# Design review: a minibinder against a Pseudomonadaceae copper-binding protein

Target sequence, possibly one domain of the full protein: MSGMNMGDTTKEPAQVQAQTATASGTVKAVDPAKGTVTISHGAVPSLKWPAMTMAFAASQEQLESVEVGEKVTFEFKAEGMNASILNITKAE

Starting minibinder, 90 residues: SLAAEEEAIRGYTPLIELIRAMLREKGRRVLRDLRRVIRAARRGEELVVGNFRYDPETGEIHVSDRVNEIIFSDPEILELILRKLEREAQ

A model of the two together, with the target as the first chain:
Amino acid sequence: MSGMNMGDTTKEPAQVQAQTATASGTVKAVDPAKGTVTISHGAVPSLKWPAMTMAFAASQEQLESVEVGEKVTFEFKAEGMNASILNITKAE
Amino acid sequence: SLAAEEEAIRGYTPLIELIRAMLREKGRRVLRDLRRVIRAARRGEELVVGNFRYDPETGEIHVSDRVNEIIFSDPEILELILRKLEREAQ
């Protein structure tokens, strides 16, 4: 049961709120030493983000699952400048 | 107006927060470097300064630190962000 959370923690007390969103894009770089994947993604309307290229934190398993040049669809959590992959899969 | 400027940059929250973090860590030279990369981008001139790079071949502005990287093309967004950060410092 994912998504779980025991006790609803809906926001950080003194920080910008974390938001989740879905985007699609092309992998520009994978950096296992930094634990990041850099993706050139399309607009993210739910967050009002334009198309940009950004580094996203990812687990080593996620980094191993993608390659530079691959088109992906991914869900991520954003909190200020911090963005991390929740799930990422190859797009057709 | 301030409201129009805030609306224009609302979708750039990760960029604003990245630059704000740089400002907290490295101080006001970040603002000087930001002005320089804005000028370089407007003039189409290559520049690498601090955490900022402009590449005239691609038209891309790169903003990065140890683990973060944001790449985009619109120097006028950086001008609005600079104004916002300068107002916060007053």

The site on the copper-binding protein comprised a strand carrying Met52 to Ala55 and two loop segments, Lys48 to Pro50 and Gly80 to Met81. In the starting design, the binder's fourth strand paired with that target strand through backbone hydrogen bonds. Its second helix lay against target Trp49, Met54, Gly80 and Met81, while its first helix and the following loop met target Lys48 and Pro50.

Nothing was tested at the bench, and all structures and effects on binding were computed. Each variant was made from the running best and compared with it.

## The paired strand and its adjoining loop

According to the structural model, Ser73Asp increased binding to the target, and this variant became the running best. Binder position 73 sat in the loop just after the fourth strand, where neither serine nor aspartate kept a steady contact with the target. The added negative charge may have influenced the loop's shape or longer-range electrostatics, but no direct contact explained the gain.

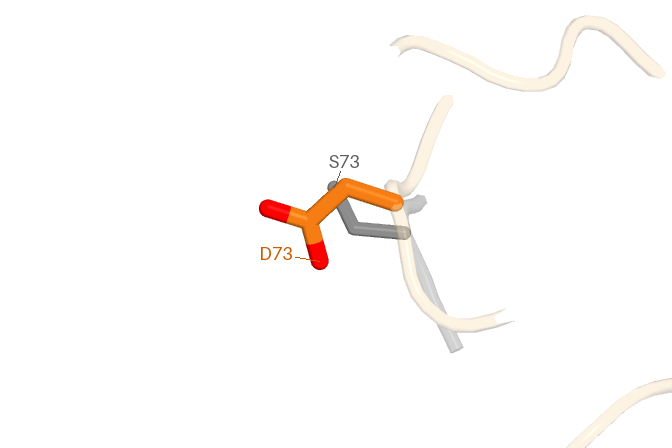
Ser73Asp, with the old side chain in gray and the new one in orange; target residues, blue in the close-ups, were too distant to be drawn here. These views use one predicted model apiece and draw its polar contacts as dashes; the text counts only contacts that most of the models share.

Introducing Ile70Leu was predicted to lower binding sharply, so isoleucine stayed. On the binder's fourth strand, Ile70 had rested against target Met54, whereas the leucine variant could not be placed on the target with confidence. The two side chains are alike in size and hydrophobicity, but isoleucine branches at the beta carbon and favors strands. Either that preference or its exact shape may have mattered.

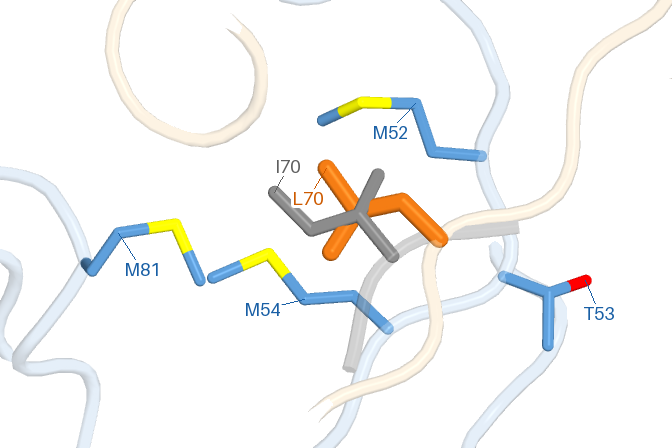
Ile70Leu in the binder, with target Met52, Thr53, Met54 and Met81.

## The helices and the target's loops

As for Ala21Gly, the binder ended up binding far worse in the model. Ala21, on the second helix, had touched target Met81, and with glycine there was no reliable arrangement of the complex. Glycine removes the methyl group and makes a helix more flexible, so the mutation plausibly cost both a small contact and some of the structure supporting it.

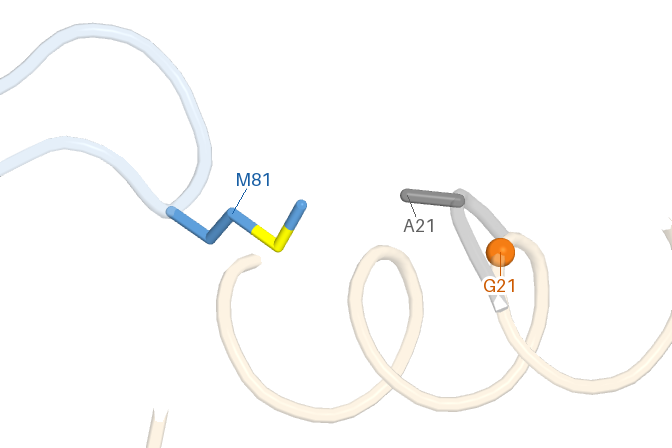
Ala21Gly in the binder, beside target Met81.

The predicted effect of Glu17Gln on affinity was detrimental. Both side chains lay against target Gly80 and Met81 from the binder's second helix, so the contacts did not distinguish them. Glutamine keeps roughly the shape of glutamate without its charge, which suggested that the charge was useful, although no salt bridge to the target was seen here.

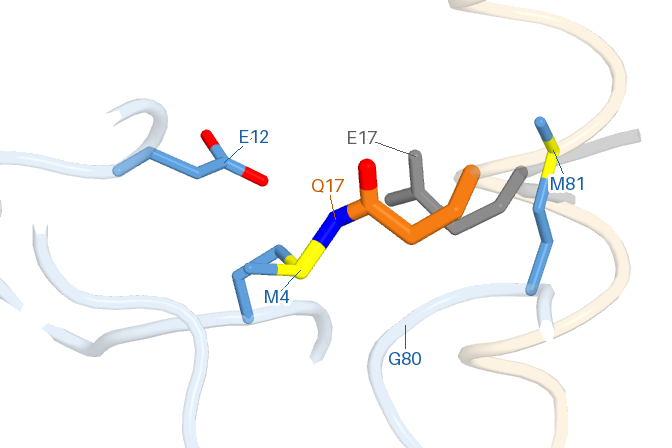
Glu17Gln in the binder, with target Met4, Glu12, Gly80 and Met81.

As a result of Gly11Phe, much of the predicted affinity was lost. Gly11, in the loop between the binder's first two helices, had only grazed target Lys48, Trp49 and Pro50. An aromatic ring might in principle have packed there, but the variant yielded no trustworthy binding geometry. The loop may have needed a backbone conformation that suits glycine, or there may have been no room for the ring.

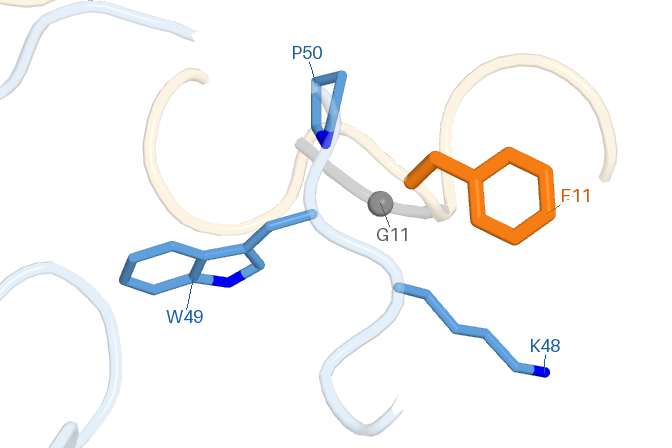
Gly11Phe in the binder, near target Lys48, Trp49 and Pro50.

The computed outcome of Arg10Trp was a loss of binding. Arg10, on the binder's first helix, had leaned on target Lys48, bringing positive charges close together. Tryptophan kept the packing and removed the apparent repulsion, so the contacts did not account for the loss. Arginine may have served the helix, or its solvent-facing surroundings, better than a large aromatic ring.

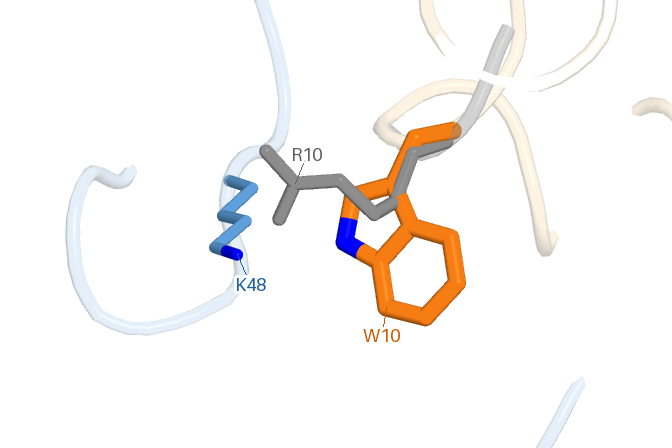
Arg10Trp in the binder, next to target Lys48.

According to the structural model, Tyr12Gln greatly decreased binding. Tyr12 had reached from the binder's interhelical loop to pack against target Pro50, and the glutamine variant had no dependable placement. Aromatic rings often stack well on proline. A flexible polar amide offers no comparable face, which probably explained why it was such a poor substitute.

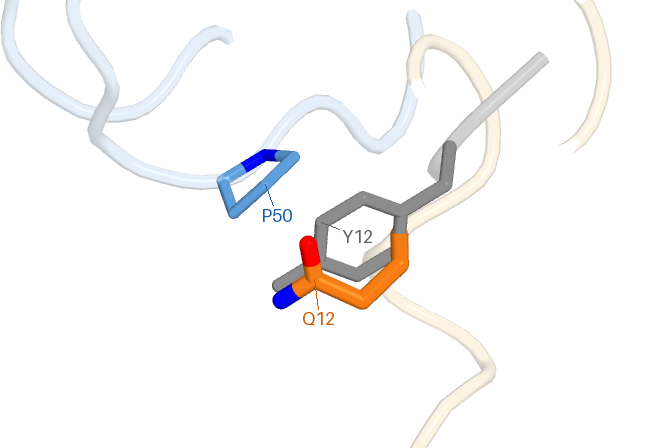
Tyr12Gln in the binder, with target Pro50.

Introducing Ala21Leu was predicted to lower binding. Like the alanine it replaced, leucine contacted target Met81 from the second helix, but its extra bulk found no new partner. Taken with the larger loss for glycine, this suggested a close fit at binder position 21, where a methyl group was useful and a longer side chain was harder to accommodate.

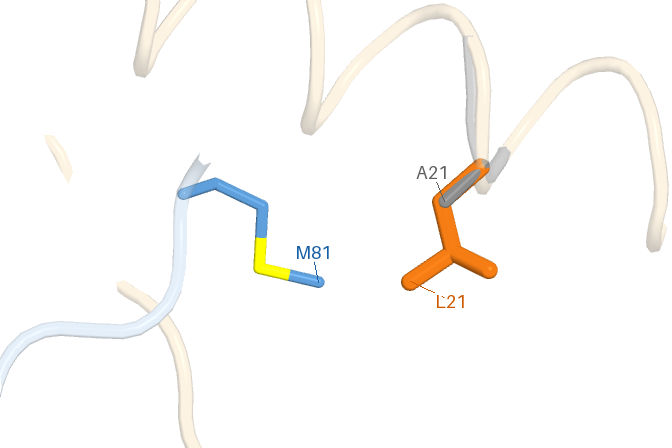
Ala21Leu in the binder, with target Met81.

As for Leu18Phe, the modelled binder ended up binding much worse. Leu18 was another second-helix residue lying against target Met81, and with phenylalanine the position of the binder became uncertain. Methionine often packs well with aromatic rings, but here the wider, more rigid side chain may not have fitted the space that leucine occupied.

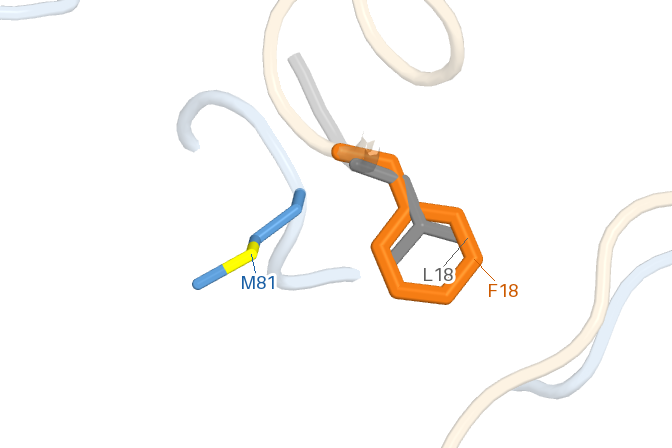
Leu18Phe in the binder, beside target Met81.

## The fourth strand and the second helix

The expected effect of Glu69Trp on affinity was strongly detrimental. Glu69, on the binder's fourth strand, had formed a backbone hydrogen bond with target Ala55. Tryptophan preserved that bond and added packing against target Lys28 and Thr38, while binder Ile71 also came into contact with Lys28. The broader contact did not explain the loss, although giving up a negative charge near a target lysine was one possible cost.

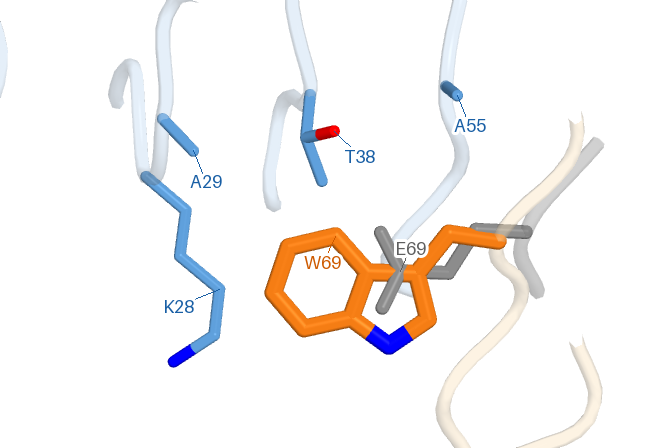
Glu69Trp in the binder, with target Lys28, Ala29, Thr38 and Ala55.

As a result of Thr13Glu, predicted affinity toward the target fell. Neither residue held a steady target contact from this position at the start of the binder's second helix, so the cause was presumably indirect. Threonine can help organize the first turn of a helix, and here it lay between binder Tyr12 and Pro14, both of which touched the target.

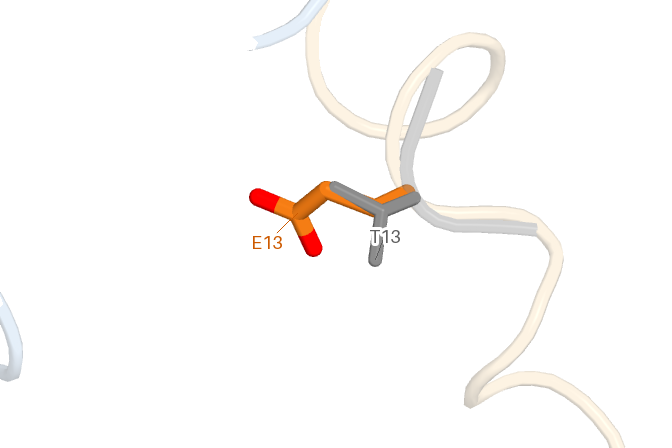
Thr13Glu in the binder, with no target residue near enough to be drawn.

The modelled outcome of Pro14Phe was a large loss of binding. Pro14, early in the second helix, had nestled against target Trp49 and Met54. Phenylalanine kept those partners and also reached target Gly80, Met81 and Asn82, but binder Glu17 lost its contact with Gly80 and binder Ile70 lost its contact with Met54. The ring may have acted as a wedge, disturbing a fit that the compact proline allowed.

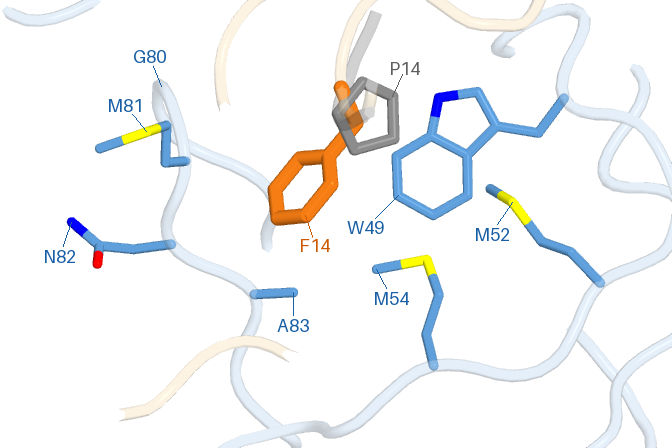
Pro14Phe in the binder, among target Trp49, Met52, Met54 and Gly80 to Ala83.

According to the structural model, Leu18Ile decreased binding severely. Leucine had packed against target Met81, whereas its isomer gave no convincing complex. Beta branching is less favorable in a helix and places the bulk nearer the backbone. Since phenylalanine had also fared badly, binder position 18 appeared to need the shape of leucine as well as its hydrophobicity. The running best still carried only Ser73Asp.

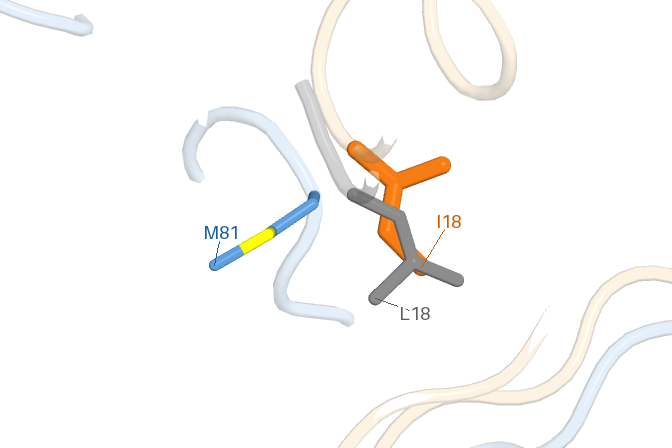
Leu18Ile in the binder, next to target Met81.

## The third and fourth strands

Introducing Phe72Leu was predicted to raise binding, and the mutation joined Ser73Asp in the running best. Phe72, on the fourth strand, had only brushed target Met52, and leucine made no lasting target contact at all. Elsewhere, binder Tyr12 gained packing against target Met52, binder Glu60 formed a salt bridge with target Lys28, and binder Ile71 settled against the same lysine. Binder Ile70 lost its contact with target Met54. The smaller side chain may have let the binder shift into a better overall fit.

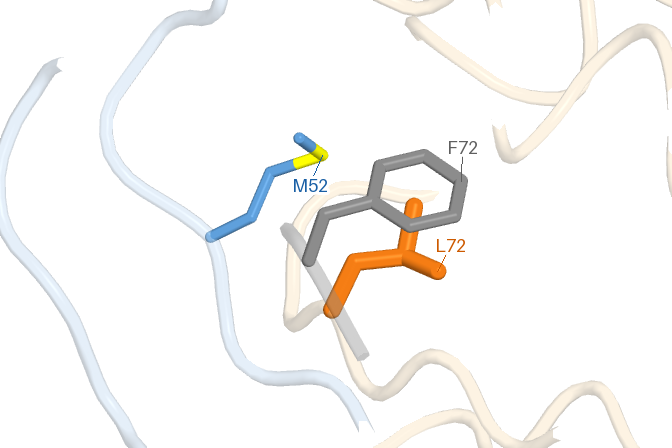
Phe72Leu in the binder, with target Met52.

As for Ile71Tyr, the binder ended up with far weaker predicted binding, and isoleucine was retained. From the fourth strand, Ile71 had packed against target Lys28 and Thr53 and shared a backbone hydrogen bond with Thr53. Tyrosine kept the interactions with Thr53 but exchanged Lys28 for target Thr38. The backbone pairing was therefore not enough, and the compact, branched isoleucine probably suited this surface better than a long aromatic side chain.

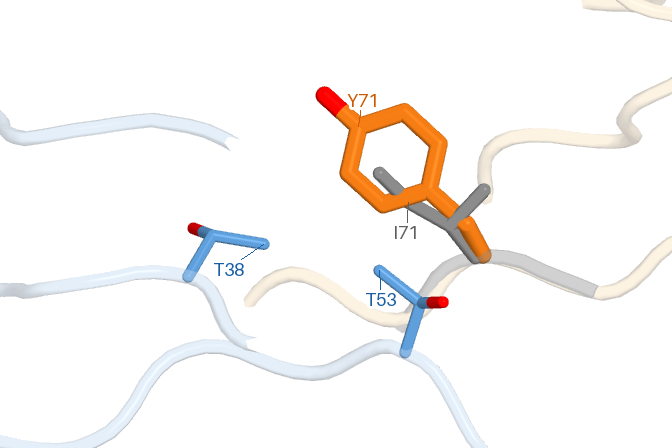
Ile71Tyr, with the previous binder superimposed on the new pose beside target Thr38 and Thr53.

The computed effect of Asp65Phe on affinity was beneficial, and the mutation was carried into the running best. Binder position 65, on the third strand, had no steady target contact before or after, leaving the gain without a direct explanation. Phenylalanine favors strands more than aspartate does, so it may have stabilized the binder's own sheet.

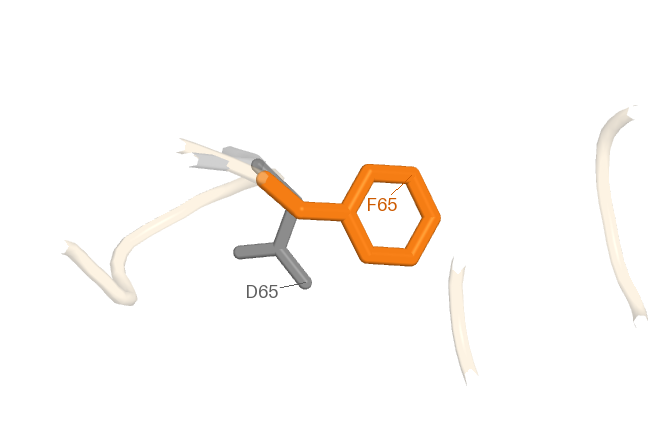
Asp65Phe in the binder, with no target residue close enough to be shown.

As a result of Glu60Trp, modelled affinity dropped steeply, and the running best was unchanged. Glu60, on the third strand, had formed the salt bridge with target Lys28. Tryptophan could lie against the lysine but offered no opposite charge. Binder Ile71 also lost its contact with Lys28, and binder Glu17 lost its contact with target Met81, suggesting that losing the charge pair or adding the bulk unsettled the wider interface.

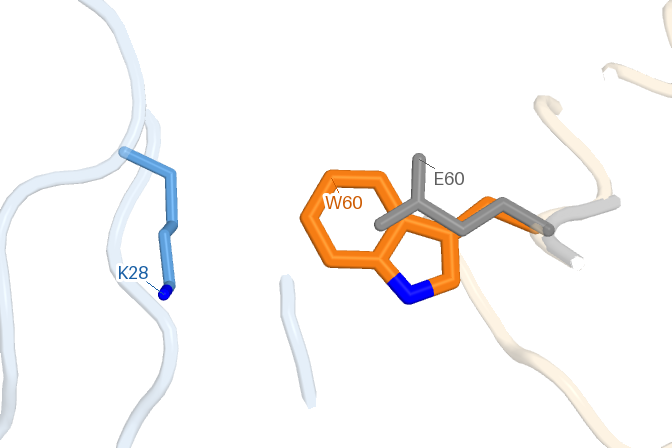
Glu60Trp in the binder, beside target Lys28.

## The interface as a whole

The best design overall combined Ser73Asp, Phe72Leu and Asp65Phe: SLAAEEEAIRGYTPLIELIRAMLREKGRRVLRDLRRVIRAARRGEELVVGNFRYDPETGEIHVSFRVNEIILDDPEILELILRKLEREAQ

It was predicted to bind far better than the starting design, and its interface was modelled with confidence. None of the retained side chains made a steady target contact, so their benefits were probably indirect. In this complex, binder Val67 also packed against target Lys34, and binder Asn68 formed a hydrogen bond with target Asn82.

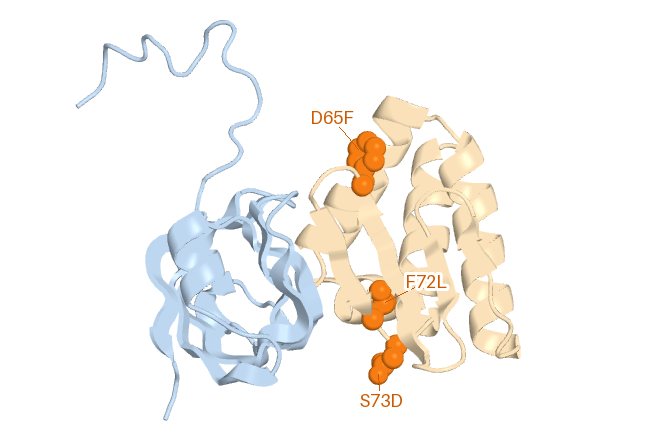
The whole final complex, with the target in pale blue, the binder in pale orange and the side chains that differed from the start as orange spheres.

Along the target's strands, the predictions favored backbone pairing from binder positions 69 and 71 to target Ala55 and Thr53, with glutamate at 69 and a compact, branched hydrophobic side chain at 71. Target Lys28 was best served by an acidic partner at binder position 60 together with packing from Ile71. Isoleucine was also preferred to leucine at binder position 70, although that comparison came before its contact with target Met54 disappeared.

At the target's loops, the predictions favored an aromatic ring at binder position 12 against Pro50 and nearby Met52, a compact proline at 14 against Trp49, and glycine at 11. Around target Met81, they favored an acidic residue at binder position 17, leucine at 18 and a small alanine at 21.

The predictions argued against placing large aromatic side chains at existing contacts, even where this added packing, and against treating leucine and isoleucine as interchangeable. They favored preserving the side chains that already fitted the target and exploring positions just outside the contact surface, in and beside the binder's strands.